# Fitting an antibody to a bacterial YdhG-like protein

An aspartate sat in a loop of the target, a bacterial YdhG-like domain-containing protein, offering an antibody both its backbone and its charged side chain. All structures and binding outcomes here were computed, and none was measured.

Target: MTPPPPITDPGVAAVFQAYPEPLRERLLALRTLVYEAAPSPLTESLKWGQPAWRRTDGRGTTVRLDALKGVDGGHALYVHCQTSLVDTFRGLYGDQLRFEGDRAILLSLDQPAPREALAHCIGLALSYRT

Starting antibody Fv: VH: QVQLVQSGAEVKKPGASVKVSCKASGYTSDDGATHWVRQAPGQGLEWMGRILLFIGYSKYAPRLQDRVTMTRDTSTSTVYMELSSLRSEDTAVYYCARRANIKFYYWGQGTTVTVSS VL: DVVMTQSPLSLPVTLGQPASISCKSSQSFPAKYGFRSLNWFQQRPGQSPRRLIYEISNRDSGVPDRFSGSGSGTDFTLKISRVEAEDVGVYYCMQSLYYPHTFGQGTRLEIK

A model of the two together, with the target as the first chain:
């Protein structure tokens, strides 16, 4: 297993450092999964104050991660809301994943991360309309 | 299918400690959480805390925080709950529980701990 | 701590009749985050608890459809459309949205 690139964007690094444990460790693990699912090199940045990834070649759409405030152990993976991505995810994984609107996969520390489903969803987002 | 099998009943004196084990079988995920819940005789359920299996991080109910420790051994798929400085009011059945996914939630068979002089 | 208050605490029911159990929380469960972590558990005499309902209204695997959950905000309800003899036991609501996680006091269902 190849480790992900180090975080070089100072804003992204600061956001990850601000997450409380154990959410920081989970969100860092999901960052690794983003790179594992990526079809090509990624640019890491902040979007709306959240860690975000998009292919460096400008193709595909942005994937974001964040903690959910006020929810014990809650976090989410976000995709672009003006796409068909979440509708596609519901069709594929509606009995494994929980969603919010057209933009989010909702996650909890209480259950195992569904890594294969998440990796597939991340790959679809990063390859959207390629 | 997950089964959660707990260690056997224990009789302890006040001031001692008890360590209850909870072994998962038929399922190999070392992610998610195992919760501990206890039930004193004739009483309701009390949440004691949880341990996150991936990194071993634990979070405890505030009224037990100073006396409870949860640990895990990923090589044996076993979680432990240790309660120290036992009192008679700690007499209870102790359960482990975990969510395998959205659709499945499993409980151990319970471990009776009796604290008496 | 979020307090979960069940009523009634004792519920004698005639076989074949409906039953309803109320659970009220001291804090609201906002819908926005989708983690409506209000659960219902059944504990039959001498047994470990069993989850019946998760996320307010979803039946766990293998739970008969005579069990249903509903509610929002602070008010939640478990209903049994037609009580059967195997339904005897104690029913608990539980919230896992806020720290620490908390149970209601339990409602003892009996056949009268």

Antibody residues are marked VH or VL, and unmarked ones, like that aspartate, D110, belong to the target. Numbering is sequential along each chain.

## Round 1: VH I102Y and VL K32D/H101R

In CDR-H3, VH I102 lay against Q96, L97 and R98. VL K32 grazed E100, and VL H101 hydrogen-bonded to D72. Computed binding went down, so the starting design remained the running best. The variant could not be placed reliably, leaving the cause open.

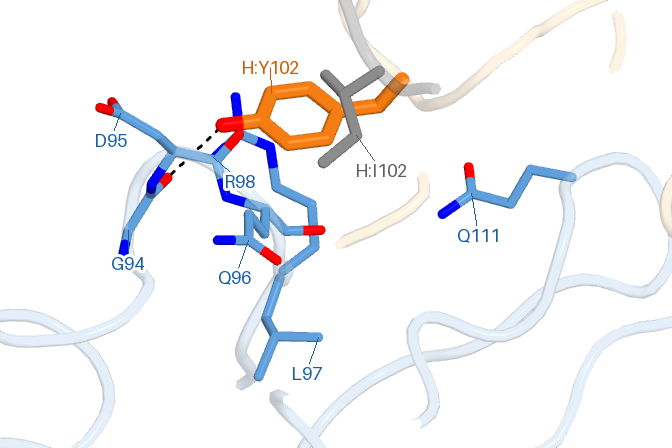
VH I102Y near Q96, L97 and R98, with the old side chain gray, the new one orange and target residues blue. In every panel, a dashed line is a polar contact in that particular model; the text follows the consensus of the predictions, so the two can differ.

## Round 2: VH S29Y/L52W/R99H

VH S29 brushed P112, VH L52 in CDR-H2 rested on P22 and L109, and VH R99 in CDR-H3 met Q111. The modelled interface improved greatly, and all three replacements were carried forward.

VH W52 kept the packing and hydrogen-bonded to the L109 backbone, which leucine's side chain cannot do. VH H99 touched D110 and Q111, while VH Y29 made no lasting contact. VH R50 gained a salt bridge to D110, and VH D31 a backbone hydrogen bond to R26. A closer fit around the D110 loop probably helped, though no replacement was tested alone.

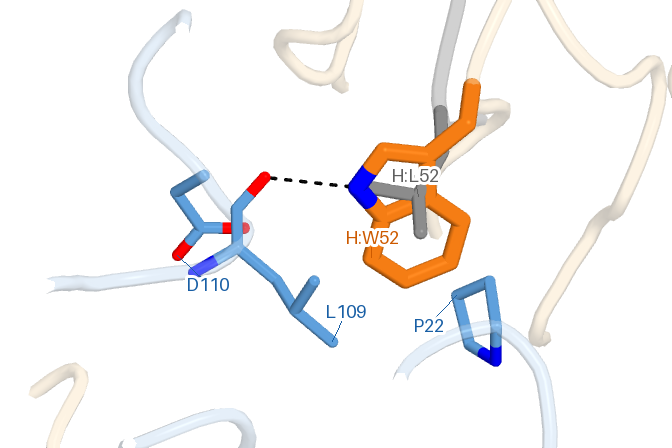
VH L52W beside P22, L109 and D110.

## Round 3: VH N101T and VL K32D/Y99A

VH N101 had no steady partner, VL K32 in CDR-L1 now formed a salt bridge with E100, and VL Y99 leaned on D72. The variant was inferior by the score. VL D32 put a negative charge near E100, suggesting repulsion. D72 also lost its salt bridge to VH K59 and scarcely met the smaller VL A99.

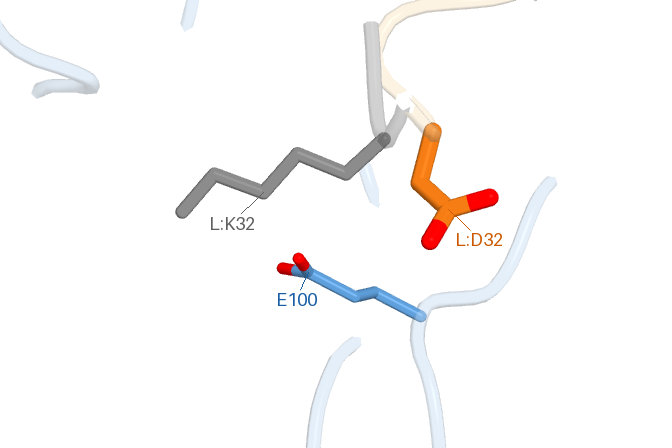
VL K32D beside E100.

## Round 4: VH Y57W and VL Y54I/L97I

VH Y57 covered E21 and P22, and framework residue VL Y54 skimmed R98. VL L97 in CDR-L3 packed against V71 and bonded backbone to backbone with D72. Computed binding fell sharply.

VH W57 kept its partners, but VL I54 had none. VL I97 retained the backbone bond while losing V71, perhaps because isoleucine branches closer to the main chain. VH D31's backbone bond to R26 also disappeared.

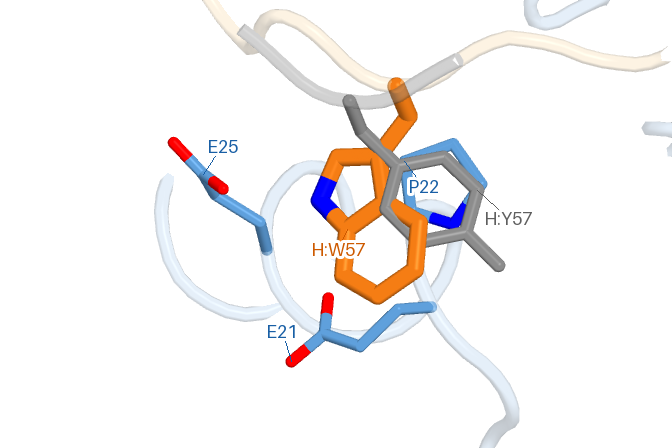
VH Y57W with E21, P22 and E25.

## Round 5: VH H99L/I102Y and VL Y99A

VH H99 contacted D110 and Q111, VH I102 spanned Q96 to R98, and VL Y99 touched D72. These replacements were predicted to impair binding severely.

VH L99 held only Q111, and VL A99 hardly reached D72. VH Y102 bonded to the D95 backbone but gave up L97 and R98. The lost packing plausibly outweighed the new bond.

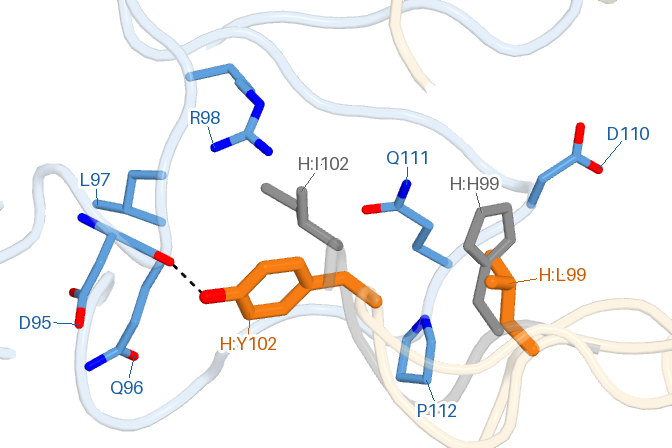
VH H99L/I102Y among D95, Q96, R98, D110 and Q111.

## Round 6: VH D30E/D31N and VL Y33R

In CDR-H1, VH D30 rested on P112, while VH D31 paired with R26 and bonded to the A113 backbone. VL Y33 covered L68 and V71. The modelled interface deteriorated badly.

VH E30 lost steady contact, and neutral VH N31 only brushed the target. VL R33 traded hydrophobic packing for a backbone bond to E100. Both the missing salt bridge and the lost packing probably hurt.

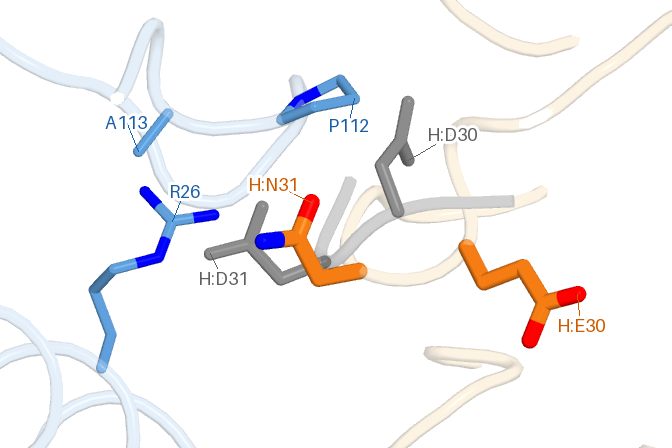
VH D30E/D31N near R26, P112 and A113.

## Round 7: VH D30I/G32F and VL R36Y

VH D30 touched P112, and VH G32 skirted the D110 loop. VL R36 lay against R98, L106 and L107, bonding to the L106 backbone. The result was far inferior by the score, with no dependable binding arrangement. Phenylalanine may have been too bulky for the glycine's place, but no contacts could confirm that.

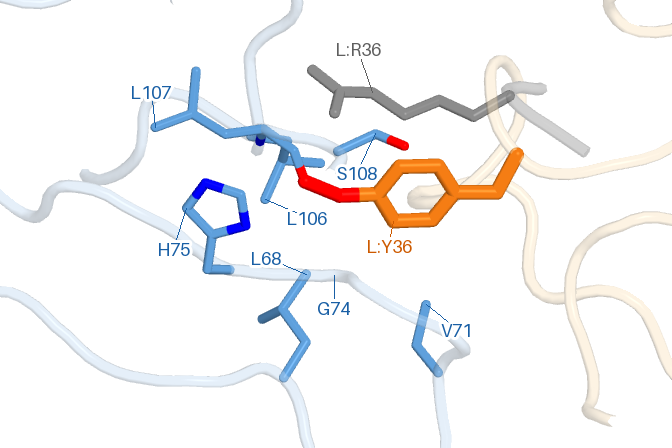
VL R36Y near L106, L107 and S108.

## Round 8: VH G32L/Y57F/A100E

VH G32 lightly touched the D110 loop, VH Y57 sat on E21 and P22, and VH A100 grazed P112. Computed binding dropped steeply. The antibody's placement was uncertain, so crowding at the former glycine could not be separated from the lost hydroxyl or added charge.

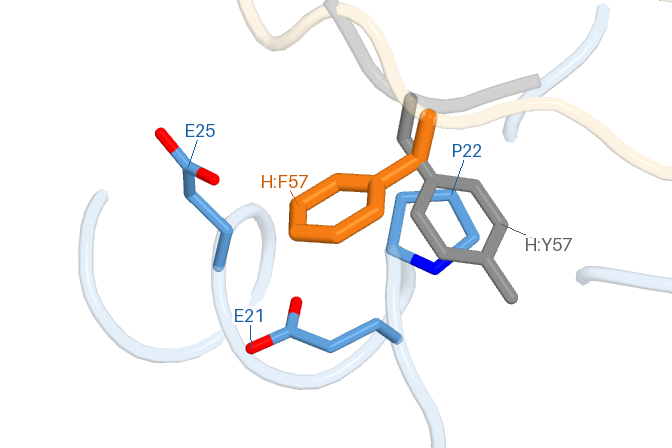
VH Y57F alongside E21, P22 and E25.

## Round 9: VH R50E/K103R and VL K32M

VH R50 in CDR-H2 formed salt bridges with D72 and D110, VH K103 touched D95, and VL K32 paired with E100. The set was predicted to impair binding heavily, and no trustworthy complex emerged. Placing glutamate between target aspartates likely turned attraction into repulsion, and methionine offered E100 no charge.

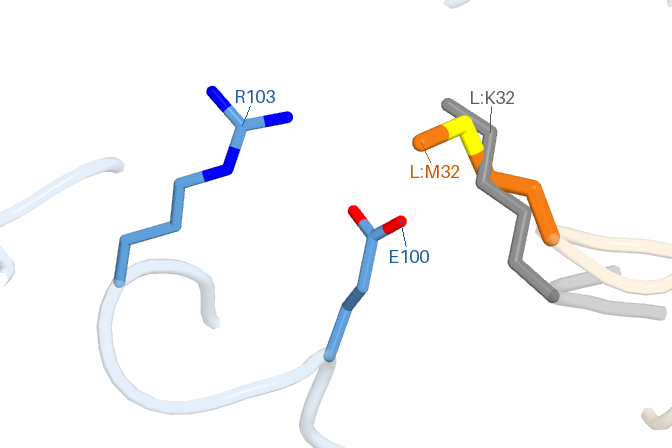
VL K32M near E100 and R103, with the variant laid onto the earlier design's pose.

## Round 10: VH W52L/I102Y and VL R36N

VH W52 held P22 and L109, VH I102 lay along Q96 to R98, and VL R36 met R98, L106 and L107. The modelled interface deteriorated greatly.

VH L52 kept the packing without the L109 backbone bond, consistent with that bond being useful. VH Y102 and VL N36 both left R98 and reached Q111, so the blame may have been shared.

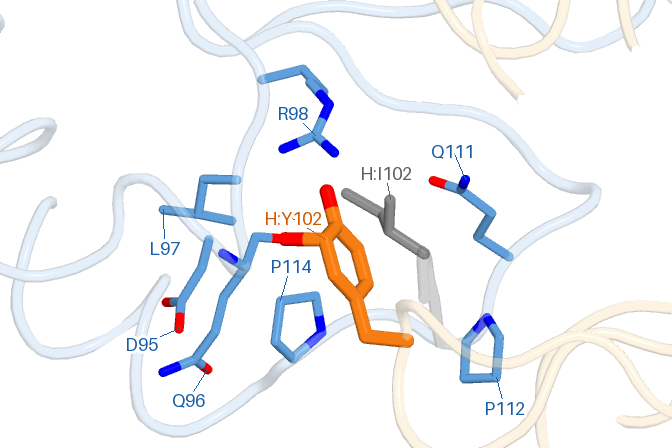
VH I102Y with Q96, L97, R98 and Q111.

## Round 11: VH D31S/R50D and VL Y99T

VH D31 paired with R26, VH R50 bridged D72 and D110, and VL Y99 packed against D72. Computed binding went far down. No reliable structure resulted, but removing one charge and reversing another probably spoiled the electrostatic match.

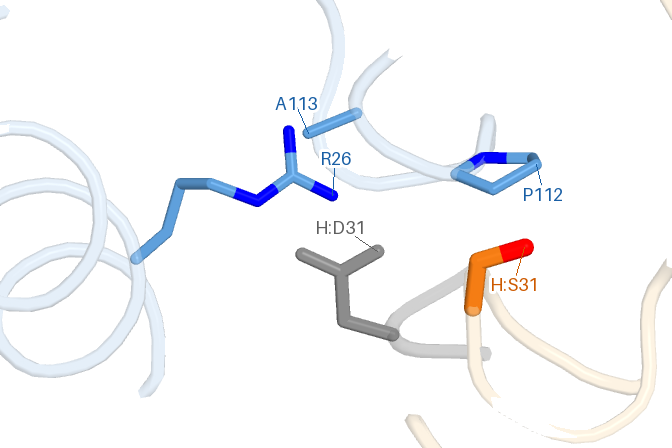
VH D31S near R26, P112 and A113, with the variant superimposed on the earlier design's pose.

## Round 12: VH I55Y/K103R and VL R36T

VH I55 in CDR-H2 touched P22 and E25, VH K103 met D95, and VL R36 engaged R98, L106 and L107. Computed binding went up, and this variant became the running best.

VH Y55 kept its partners and added packing and a hydrogen bond with R26. VH R103 only grazed D95, as VL T36 did V71 and S108. Tyrosine's longer, polar reach offered a plausible explanation, though its effect was not isolated. The VL arginine's contacts were dispensable in this combination.

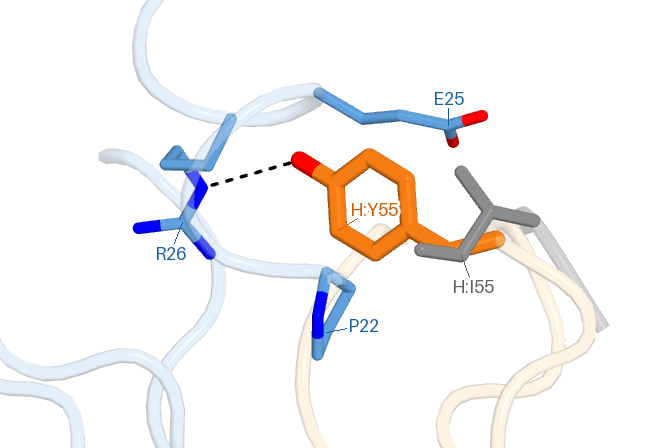
VH I55Y beside P22, E25 and R26.

## Round 13: VH Y57M/H99W and VL Y33K

VH Y57 contacted E21 and P22, VH H99 met D110 and Q111, and VL Y33 lay over L68 and V71. By the score, the variant was far inferior to the running best.

Both new VH side chains kept those partners, but VL K33 merely brushed E100 and L106. Backbone bonds linking VH W52 to L109 and VH D31 to R26 vanished, although VH W52 gained a bond to D110. Lost hydrophobic packing and rearrangement around the larger ring may both have contributed.

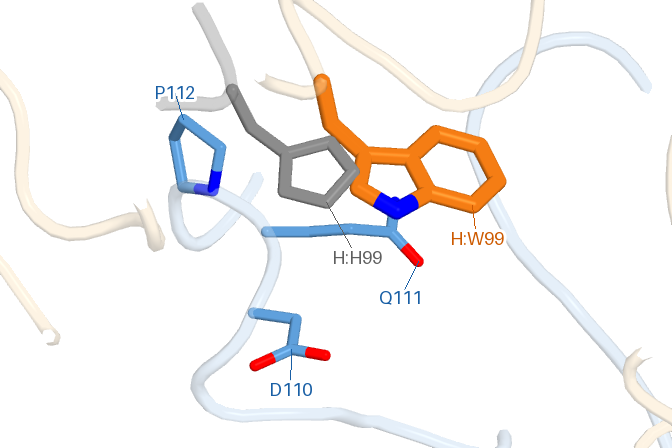
VH H99W against D110, Q111 and P112.

## Round 14: VH Y55H/Y57G and VL K32G

The VH tyrosines together covered E21, P22, E25 and R26, while VL K32 touched E100. The replacements were predicted to impair binding.

VH H55 bonded to E21 instead of R26, and the glycines made little or no contact. The backbone bonds lost in round 13 disappeared again, as did VH K59's salt bridge. Smaller side chains probably left this patch less well supported.

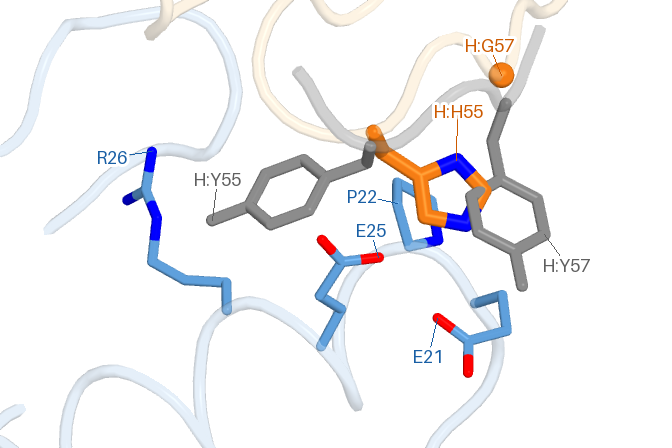
VH Y55H/Y57G with E21, P22, E25 and R26.

## Round 15: VH G32E and VL Y54W/E55S

VH G32 bordered the D110 loop, VL Y54 brushed R98, and VL E55 in CDR-L2 formed a salt bridge with R98. The modelled interface deteriorated severely.

VH E32 gained packing with Q111 and P112, and VL W54 with R98. However, VL S55 could not keep the salt bridge, and VH A33 lost its backbone bond to D110. Extra packing apparently failed to make up for those specific interactions.

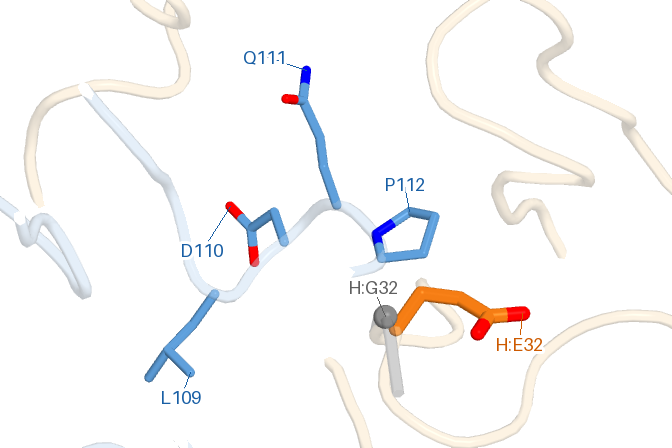
VH G32E beside L109, D110, Q111 and P112.

## What this target wants from a binder

The overall best came from round 12, carrying VH S29Y/L52W/I55Y/R99H/K103R and VL R36T. Its interface was confidently modelled, and its computed binding was far above the start's.

Final design: VH: QVQLVQSGAEVKKPGASVKVSCKASGYTYDDGATHWVRQAPGQGLEWMGRIWLFYGYSKYAPRLQDRVTMTRDTSTSTVYMELSSLRSEDTAVYYCARHANIRFYYWGQGTTVTVSS VL: DVVMTQSPLSLPVTLGQPASISCKSSQSFPAKYGFTSLNWFQQRPGQSPRRLIYEISNRDSGVPDRFSGSGSGTDFTLKISRVEAEDVGVYYCMQSLYYPHTFGQGTRLEIK

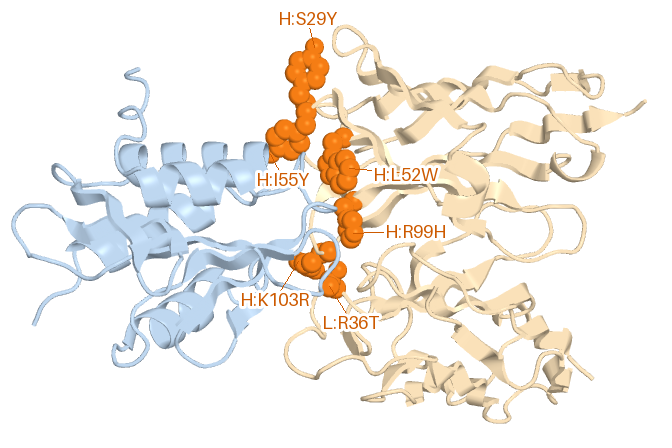
The whole final complex, with the target pale blue, the binder pale orange and side chains that differ from the start as orange spheres.

Because replacements came in groups, preferences at single positions are inferences. The predictions favored complementary charges: VH R50 between D72 and D110, VH K59 by D72, VH D31 facing R26, and VL E55 facing R98.

Around the D110 loop, they favored rings able to pack or hydrogen-bond, at VH W52 and H99, and a tiny VH G32 beside the backbone bond from VH A33. Tyrosines suited VH 55 and 57 around P22 and VL 33 over L68 and V71. Aliphatic VH I102 and VL L97 supplied further packing.

The predictions argued against acids at VH 50 or VL 32, bulk at VH 32, tyrosine at VH 102, basic residues at VL 33, and shrinking VL Y99. New contacts seldom appeared to repay the loss of the salt bridges and backbone bonds around D110 and R26.